Target, a class II aldolase/adducin family protein from Klebsiella pneumoniae: ASDLLVLNADDESCAARPDVDATAWAIHGQIHQRLPDVRVVLHLHPVYTTSLACLATPQILPIDQNTARYFNRVAVDTLYGGMADTAAEGARLAGLLTDKRRLLMGNHGVLVTAPTIGEAFDDIWTLERACQILITAWSTGQPLKVL

Starting nanobody, numbered sequentially along the chain: QVQLQESGGGLVMTGGSLRLSCAVSGRISSNSIVAWFRQAPGKEREFVSGMLWNGSLKYSADSVKDRFTISRDKTKNTVYLQMNSLKPEDTAVYYCAAMNLDSEIDEEEVDDGNYWGQGTQVTVSS

The two are predicted to dock like this:
Amino acid sequence: ASDLLVLNADDESCAARPDVDATAWAIHGQIHQRLPDVRVVLHLHPVYTTSLACLATPQILPIDQNTARYFNRVAVDTLYGGMADTAAEGARLAGLLTDKRRLLMGNHGVLVTAPTIGEAFDDIWTLERACQILITAWSTGQPLKVL
Amino acid sequence: QVQLQESGGGLVMTGGSLRLSCAVSGRISSNSIVAWFRQAPGKEREFVSGMLWNGSLKYSADSVKDRFTISRDKTKNTVYLQMNSLKPEDTAVYYCAAMNLDSEIDEEEVDDGNYWGQGTQVTVSS
């Protein structure tokens, strides 16, 4: 399975580091090539965001200000099946990220893309908070008040 | 279970320095990110500086990159933010945060993978 990874296109030494998964670095390179404004790719498995990615219809509904920030701003990859072909997988993921900066990877986790690592860090903390709100509200079994 | 506690805030004159500390209790994997955020009254929380727990991949926001440095003391399980050349616009509550990038769902090590401290006030006066 893929390790969690913080990659920065401006740091070419990442590819040589022993703690960087070569498959993840190759996918990151394909994304950078196709989406030049994406300088940072953060891949991780936060509990609530990953829980959302495990739903049959993993969509962030706008039920408060935190969740509204992400409504229609998160791509979903329902076909995630692993990283058997890094070039083809990178191209496919880049296509899903063309007009969105976040990608839920079905049954797995999330990619967050950004021009800077600081924006990526802030976005992942904010995204996870939004997912926590949504999953917690859904867990009550009560109807959601969608804005 | 991970707990974070900030200290070292206070009142300082413009141009002065402070060193914030974030004591970490509990277990954090080497691939966790740790970061400082700040929030001024009436403003949104903003990223200040971050790093991987293993000490690599340090980053700071452009507004502070030449003045603030994040670091970690391996022996004390403590994250620091060295703040130099402080300006009034640096006045804010500063928060230490951690997110475990390696976690599987493992109730013993990381409950939700995202931890925040209580915050420490920094006030910079002219």
């Amino acid at each position: 399975a893929s390790d969690l990874l913080v990659l920065n296109a401006d740091d070419e030494s990442c590819a040589a580091r022993p703690d960087v998964d070569a498959t993840a670095w190759a996918i990151h390179g394909q994304i950078h090539q196709r989406l030049p404004d994406v300088r940072v790719v953060l891949h991780l498995h936060p509990v609530y965001t990953t829980s959302l990615a495990c739903l049959a219809t993993p969509q962030i509904l706008p039920i408060d200000q935190n969740t509204a920030r992400y409504f229609n701003r998160v791509a979903v990859d329902t076909l995630y099946g692993g990283m058997a072909d890094t070039a083809a997988e990178g191209a496919r993921l880049a296509g899903l990220l063309t007009d969105k900066r976040r990608l839920l990877m079905g049954n797995h986790g999330v990619l967050v893309t950004a021009p800077t690592i600081g924006e990526a860090f802030d976005d992942i903390w904010t995204l996870e908070r939004a997912c926590q709100i949504l999953i917690t509200a859904w867990s009550t079994g009560q109807p959601l008040k969608v804005l | 279970q991970v707990q974070l506690q900030e200290s070292g805030g206070g009142l300082v004159m413009t141009g002065g320095s402070l060193r914030l500390s974030c004591a970490v209790s509990g277990r954090i994997s080497s691939n966790s990110i740790v970061a400082w955020f700040r929030q001024a009254p009436g403003k949104e929380r903003e990223f200040v500086s971050g790093m991987l727990w293993n000490g690599s991949l340090k980053y700071s926001a452009d507004s502070v990159k030449d003045r603030f440095t994040i670091s970690r003391d391996k022996t004390k399980n403590t994250v620091y933010l060295q703040m130099n050349s402080l300006k009034p616009e640096d006045t804010a509550v500063y928060y230490c945060a951690a997110m475990n990038l390696d976690s599987e769902i493992d109730e013993e090590e990381v409950d939700d993978g995202n931890y925040w401290g209580q915050g420490t006030q920094v006030t910079v006066s002219s």

The site centres on a target helix carrying Phe121, Asp122, Ile124, Trp125 and Glu128. The binder surrounds Trp125 with Ile33 and Ala35 from CDR1, Ala97, Met99 and Asn114 from CDR3, and the framework's Phe37 and Trp116. CDR2 reaches the target's Val6, Arg17 and Ile117.

All structures and outcomes here are model predictions, and none comes from an experiment. The starting nanobody is the current lead as the steps begin.

## Step 1: M99I/E108Y

M99I/E108Y, both in CDR3, comes out behind in the prediction. The binder's Met99 lies against the target's Ile124, Trp125 and Glu128, while Glu108 has no consistent partner. The variant cannot be placed reliably. Shorter, branched isoleucine may fit poorly, but the two edits cannot be separated here.

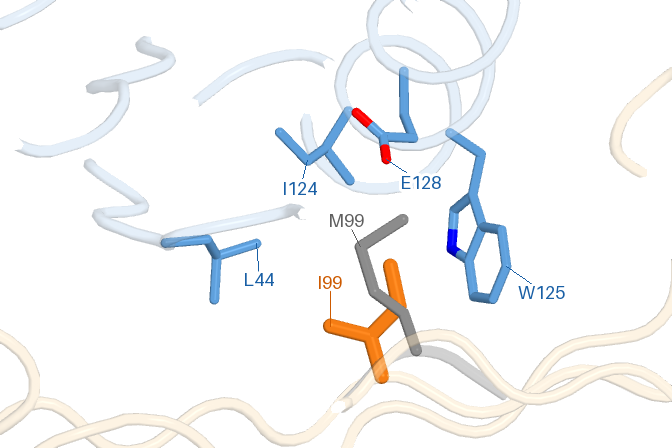
M99I beside the target's Ile124, Trp125 and Glu128, with the old side chain gray, the new one orange and target residues blue. Throughout, dashed lines are the polar contacts of just the one model drawn; the text counts only contacts that most of the models share.

## Step 2: A97H/L101E/N114R

With A97H/L101E/N114R, predicted binding is much weaker. In the lead's CDR3, Ala97 and Asn114 touch the target's Trp125, Asn114 also through a hydrogen bond, and Leu101 meets the target's Leu44. No dependable pose emerges. Bulk around the tryptophan or charge beside the leucine could be responsible.

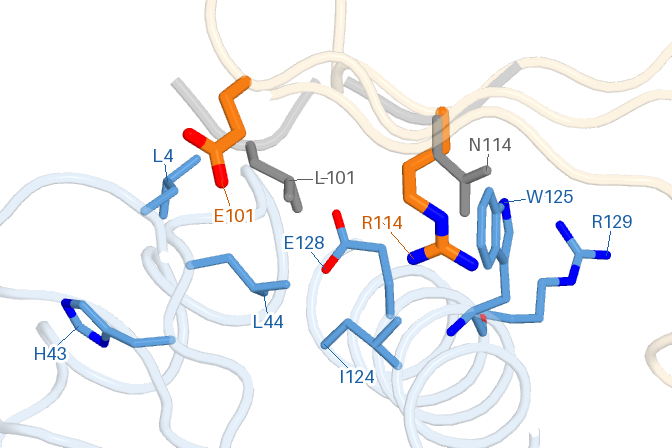
L101E and N114R near the target's Leu44, Trp125 and Glu128, with the variant laid onto the earlier pose.

## Step 3: S103T

S103T leaves the prediction essentially level and is not kept. Ser103 in CDR3 grazes the target's His45, and threonine instead grazes its Asp3. The binder's Met99 gains the target's Pro46, while Phe37 loses the target's Asp122. This peripheral position seems to have room for an extra methyl group.

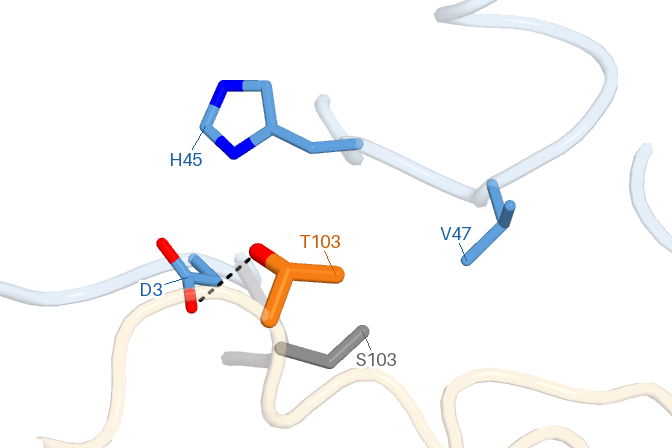
S103T near the target's Asp3, His45 and Val47.

## Step 4: M99V

M99V is predicted to bind more weakly, and its placement is uncertain. This single edit points to the binder's methionine itself. Its long, flexible chain spans the target's Ile124, Trp125 and Glu128, which valine probably cannot do. The same reasoning fits isoleucine in step 1.

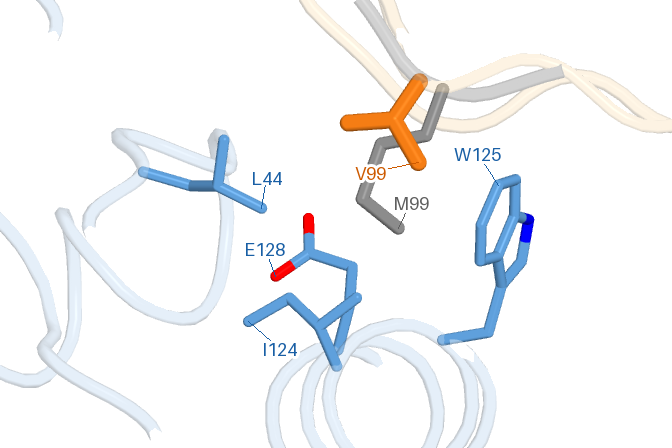
M99V beside the target's Ile124, Trp125 and Glu128.

## Step 5: I33K

I33K falls far behind in the prediction. Ile33 in CDR1 rests on the target's Phe121 and Trp125, and with lysine the model finds no trustworthy arrangement. The likely cost is burying a charge where a nonpolar side chain covered aromatic rings.

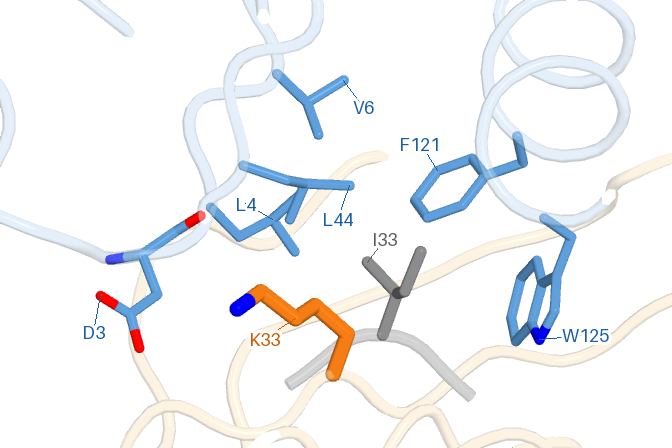
I33K near the target's Phe121 and Trp125.

## Step 6: G50R/N100Q/D102N

Predicted binding drops sharply with G50R/N100Q/D102N. Gly50 in CDR2 just reaches the target's Phe121. In CDR3, Asn100 has no regular partner, and Asp102 sits near the target's like-charged Asp3. The variant has no reliable pose. Arginine may be too large for the space beside Phe121, though no edit is tested alone.

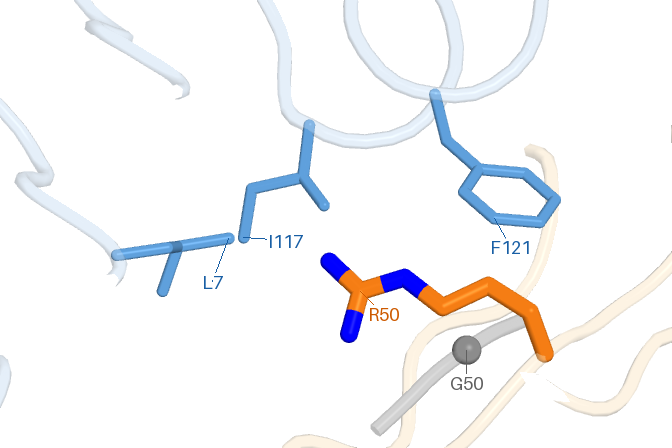
G50R near the target's Leu7, Ile117 and Phe121.

## Step 7: M99R/N100D/D112N

M99R/N100D/D112N, all in CDR3, comes out well behind in the prediction. Arginine replaces the methionine lying on the target's Ile124, Trp125 and Glu128. The binder's Asn100 has no stable contact to lose, and Asp112 only brushes the target's Val47 and Tyr48. With the pose unresolved, step 4 makes the loss of methionine a plausible cause.

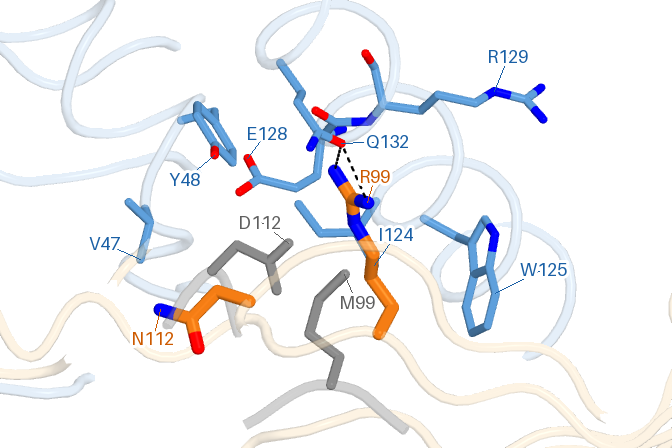
M99R and D112N near the target's Val47, Tyr48, Trp125 and Glu128.

## Step 8: L57Y/D112N

L57Y/D112N comes out ahead in the prediction and becomes the current lead. Leu57 in CDR2 touches the target's Val6 and Arg17. Tyrosine keeps both, adds Cys14, and hydrogen-bonds to Arg17 and the Val6 backbone. The binder's Asn112 only skims the target's Val47, and Met99 picks up the target's Pro46.

A ring with a hydroxyl suits this mixed polar and nonpolar patch. The contacts suggest a role for tyrosine, but the credit belongs to the pair.

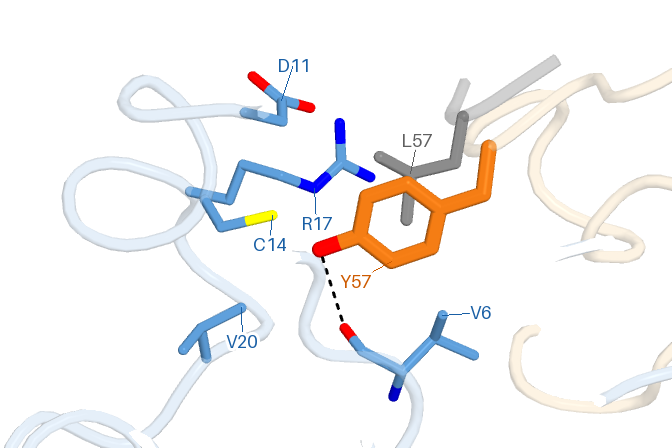
L57Y among the target's Val6, Cys14 and Arg17.

## Step 9: D102S

D102S is predicted to bind more tightly and joins the current lead. Asp102 in CDR3 has no steady partner in the previous lead, whereas serine hydrogen-bonds to the target's Asp3. Replacing a negative charge with a hydroxyl plausibly eases the approach to that acid.

The pose also shifts. The binder's Phe47 trades packing on the target's Asp122 for a backbone hydrogen bond to it, Tyr59 gains the target's Val6, and Glu44 forms a salt bridge with the target's Arg69. Met99 lets go of the target's Ile124.

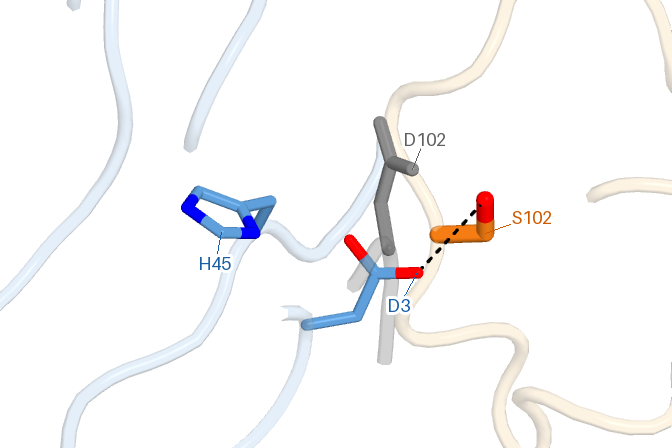
D102S near the target's Asp3 and His45.

## Step 10: Y57L/N112D

Reverting with Y57L/N112D gives weaker predicted binding. In the current lead, Tyr57 lies on the target's Arg17 and Asp19, hydrogen-bonding to the latter. Leucine cannot make that bond and meets the target's Val6 and Cys14 instead. At binder position 112, firm contact with the target's Val47 fades to a graze.

The pose moves, costing the binder's Phe47 its backbone bond and Tyr59 its hold on the target's Val6 and Phe121. The result again supports the step 8 pair.

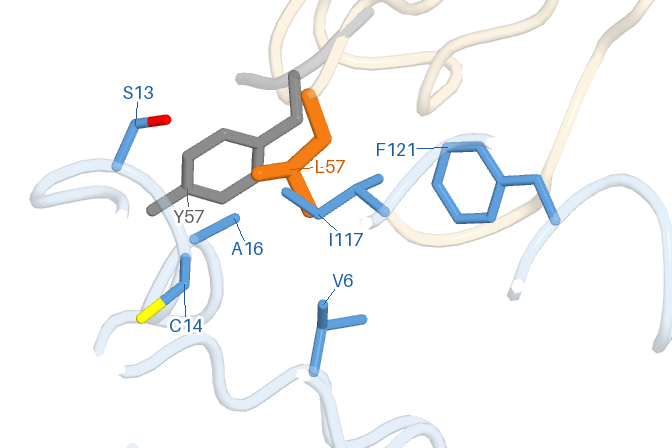
Y57L near the target's Val6 and Cys14, with the old binder laid onto the new pose.

## Step 11: N114L

N114L comes out behind in the prediction. Asn114 in CDR3 hydrogen-bonds to the target's Trp125, while leucine can only lean against it. The binder shifts, again losing Phe47's backbone bond and Tyr59's contacts with the target's Val6 and Phe121. In this background, the new packing apparently does not make up for those losses.

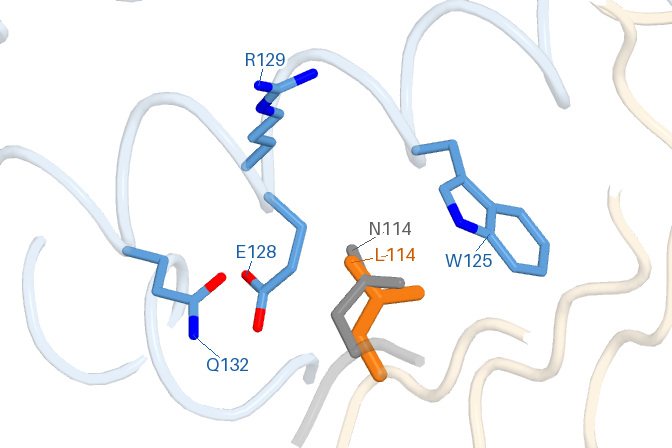
N114L near the target's Trp125, Glu128 and Arg129.

## Step 12: N100D

The prediction hardly moves with N100D, so the current lead stays. Asn100 in CDR3 brushes the target's Pro46, and aspartate lightly touches its His45, Pro46 and Val47. The binder's Tyr59 gains the target's Leu4, and Glu44 loses its salt bridge. Such a loosely engaged position seems to tolerate a charge.

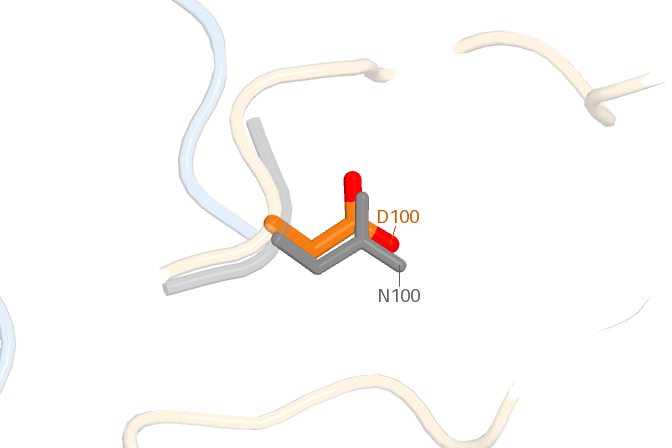
N100D, with no target residue close enough to be drawn.

## Step 13: L101M/S103T/N114L

L101M/S103T/N114L is predicted to bind more tightly, and all three CDR3 edits enter the current lead. Leu101 touches the target's Leu4, whereas methionine settles on its Pro46, and the binder's Ile33 now reaches Leu4. Thr103 gives up serine's contact with the target's His45. Leu114 replaces the hydrogen bond to the target's Trp125 with packing across Trp125, Glu128 and Arg129. The binder's Glu44 loses its salt bridge.

N114L alone comes out behind, and S103T is neutral in an earlier background. Methionine may help the loop seat leucine better, but only the combination is shown to help.

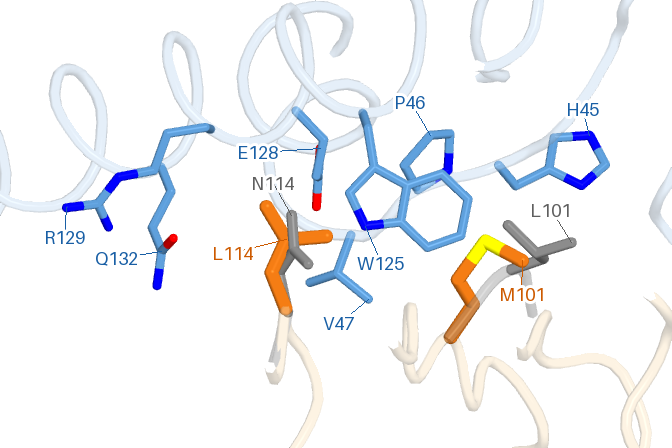
L101M and N114L near the target's Pro46, Trp125, Glu128 and Arg129.

## Step 14: Y57L/T103A/N112D

Y57L/T103A/N112D lands far behind in the prediction. The binder's Tyr57 contacts with the target's Arg17 and Asp19 give way to leucine's faint touch on Val6 and Arg17. In CDR3, Ala103 grazes the target's Asp3 where threonine has no partner, and Asp112 keeps the target's Val47.

The binder's Ile33 and Ala35 also come off the target's Trp125, and Phe47's backbone bond disappears. Losing tyrosine may loosen the central packing, though it is not isolated.

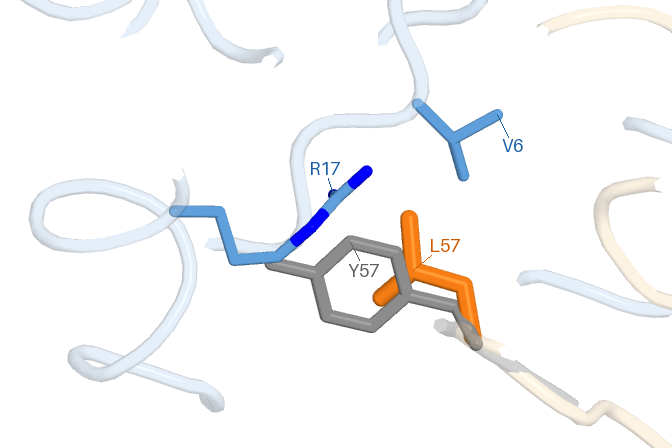
Y57L near the target's Val6 and Arg17, with the old binder laid onto the new pose.

## Step 15: M101I

Binding is predicted to be much weaker with M101I. Met101 in CDR3 rests on the target's Pro46, but isoleucine only skims Leu44, His45 and Pro46. The pose shifts, breaking the hydrogen bond from the binder's Asn31 to the target's Asp3, Ile33's contact with the target's Leu4, and Phe47's backbone bond. Both side chains are nonpolar, so shape probably matters: isoleucine branches right beside the backbone.

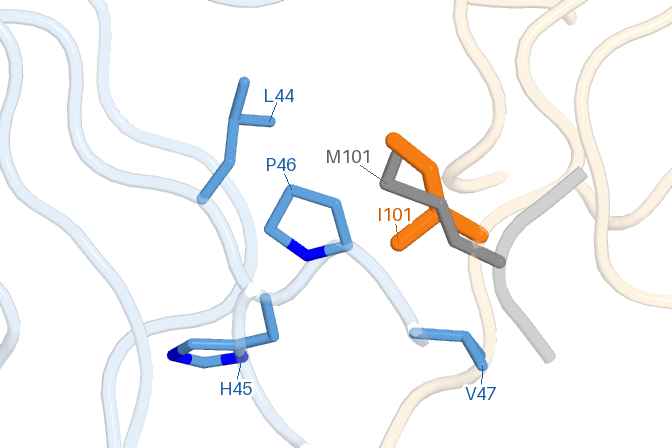
M101I near the target's Leu44, His45 and Pro46.

## Step 16: A35W/Y59F

A35W/Y59F trails the current lead by a wide margin in the prediction. In CDR2, Phe59 keeps tyrosine's contacts with the target's Leu4, Val6, Ile117 and Phe121. In CDR1, Ala35 touches the target's Trp125, and tryptophan extends to Phe121 as well.

However, the binder's Ile33 and Phe37 lose Trp125, even as its Arg45 gains a salt bridge to the target's Asp122. The large ring probably crowds out its neighbours, although the missing hydroxyl at position 59 could contribute.

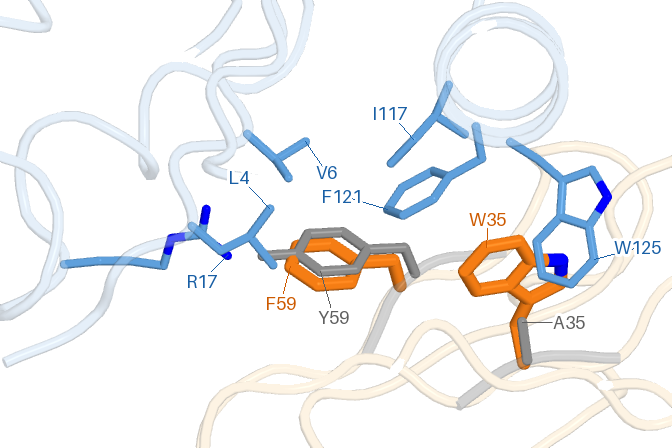
A35W and Y59F near the target's Val6, Ile117, Phe121 and Trp125.

## Step 17: I33L

I33L makes no clear difference to predicted binding and is not kept. Leucine in CDR1 retains isoleucine's contacts with the target's Phe121 and Trp125, dropping only Leu4. Set beside lysine in step 5, this suggests that nonpolar character matters more here than exact branching.

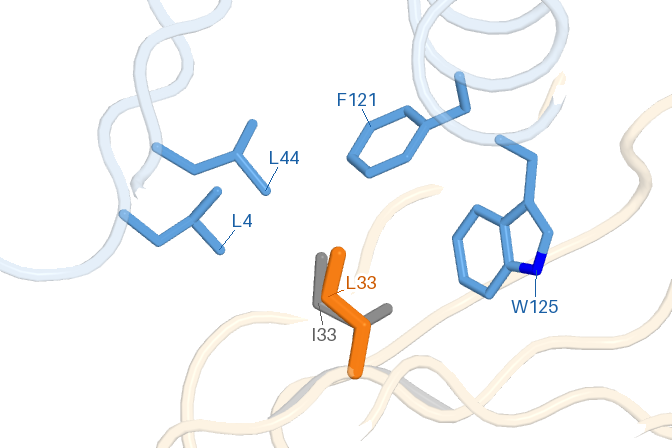
I33L near the target's Leu4, Phe121 and Trp125.

## Step 18: N31S/S102T

N31S/S102T is predicted to bind far more weakly. Asn31 in CDR1 hydrogen-bonds to the target's Asp3, while the shorter serine merely brushes Leu4. In this background, neither serine nor threonine at binder position 102 has a steady contact. The lost bond is the visible change, but an effect of threonine on CDR3's shape remains possible.

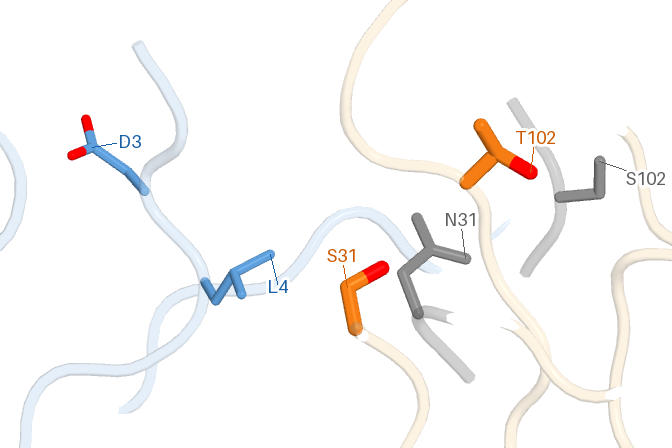
N31S and S102T near the target's Asp3 and Leu4.

## The final design

The best design is the step 13 lead, carrying L57Y/L101M/D102S/S103T/D112N/N114L. It comes out far ahead of the start in the prediction, with a confidently modelled interface.

Final sequence: QVQLQESGGGLVMTGGSLRLSCAVSGRISSNSIVAWFRQAPGKEREFVSGMLWNGSYKYSADSVKDRFTISRDKTKNTVYLQMNSLKPEDTAVYYCAAMNMSTEIDEEEVDNGLYWGQGTQVTVSS

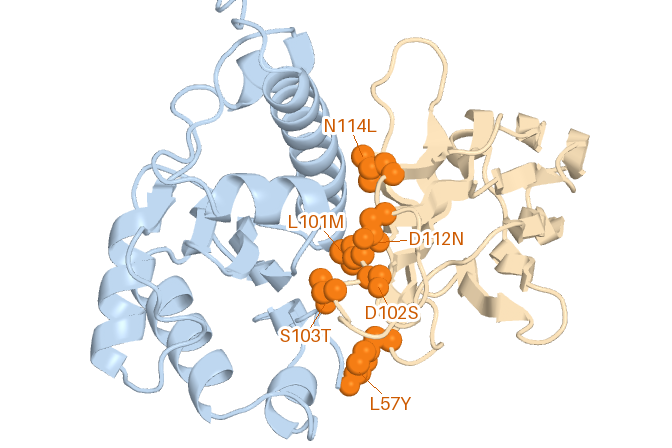
The final complex, with the target pale blue, the binder pale orange and side chains that differ from the start as orange spheres.

## What this target wants

The predictions favor a close, nonpolar fit around the target's Phe121 and Trp125. The binder supplies isoleucine or leucine at 33, small alanines at 35 and 97, and the framework aromatics Phe37, Phe47 and Trp116. In CDR3, they favor flexible methionines: Met99 across the target's Pro46, Ile124, Trp125 and Glu128, and Met101 on Pro46. Leu114 is favored only in company with Met101 and Thr103.

Toward the edges, the favored designs pair Tyr57, against the target's Arg17 and Asp19, with Asn112 on the target's Val47. They keep Tyr59 over the target's Leu4, Val6, Ile117 and Phe121. Near the target's Asp3 they use neutral polar side chains, Asn31 and Ser102. Binder positions 100 and 103 tolerate the conservative swaps tried alone.

The predictions argue against a charge at binder position 33, an acid at 102, and side chains that branch next to the backbone at 99 or 101. Added bulk at 35, 50 or 97 also looks risky, although that evidence comes only from combined edits.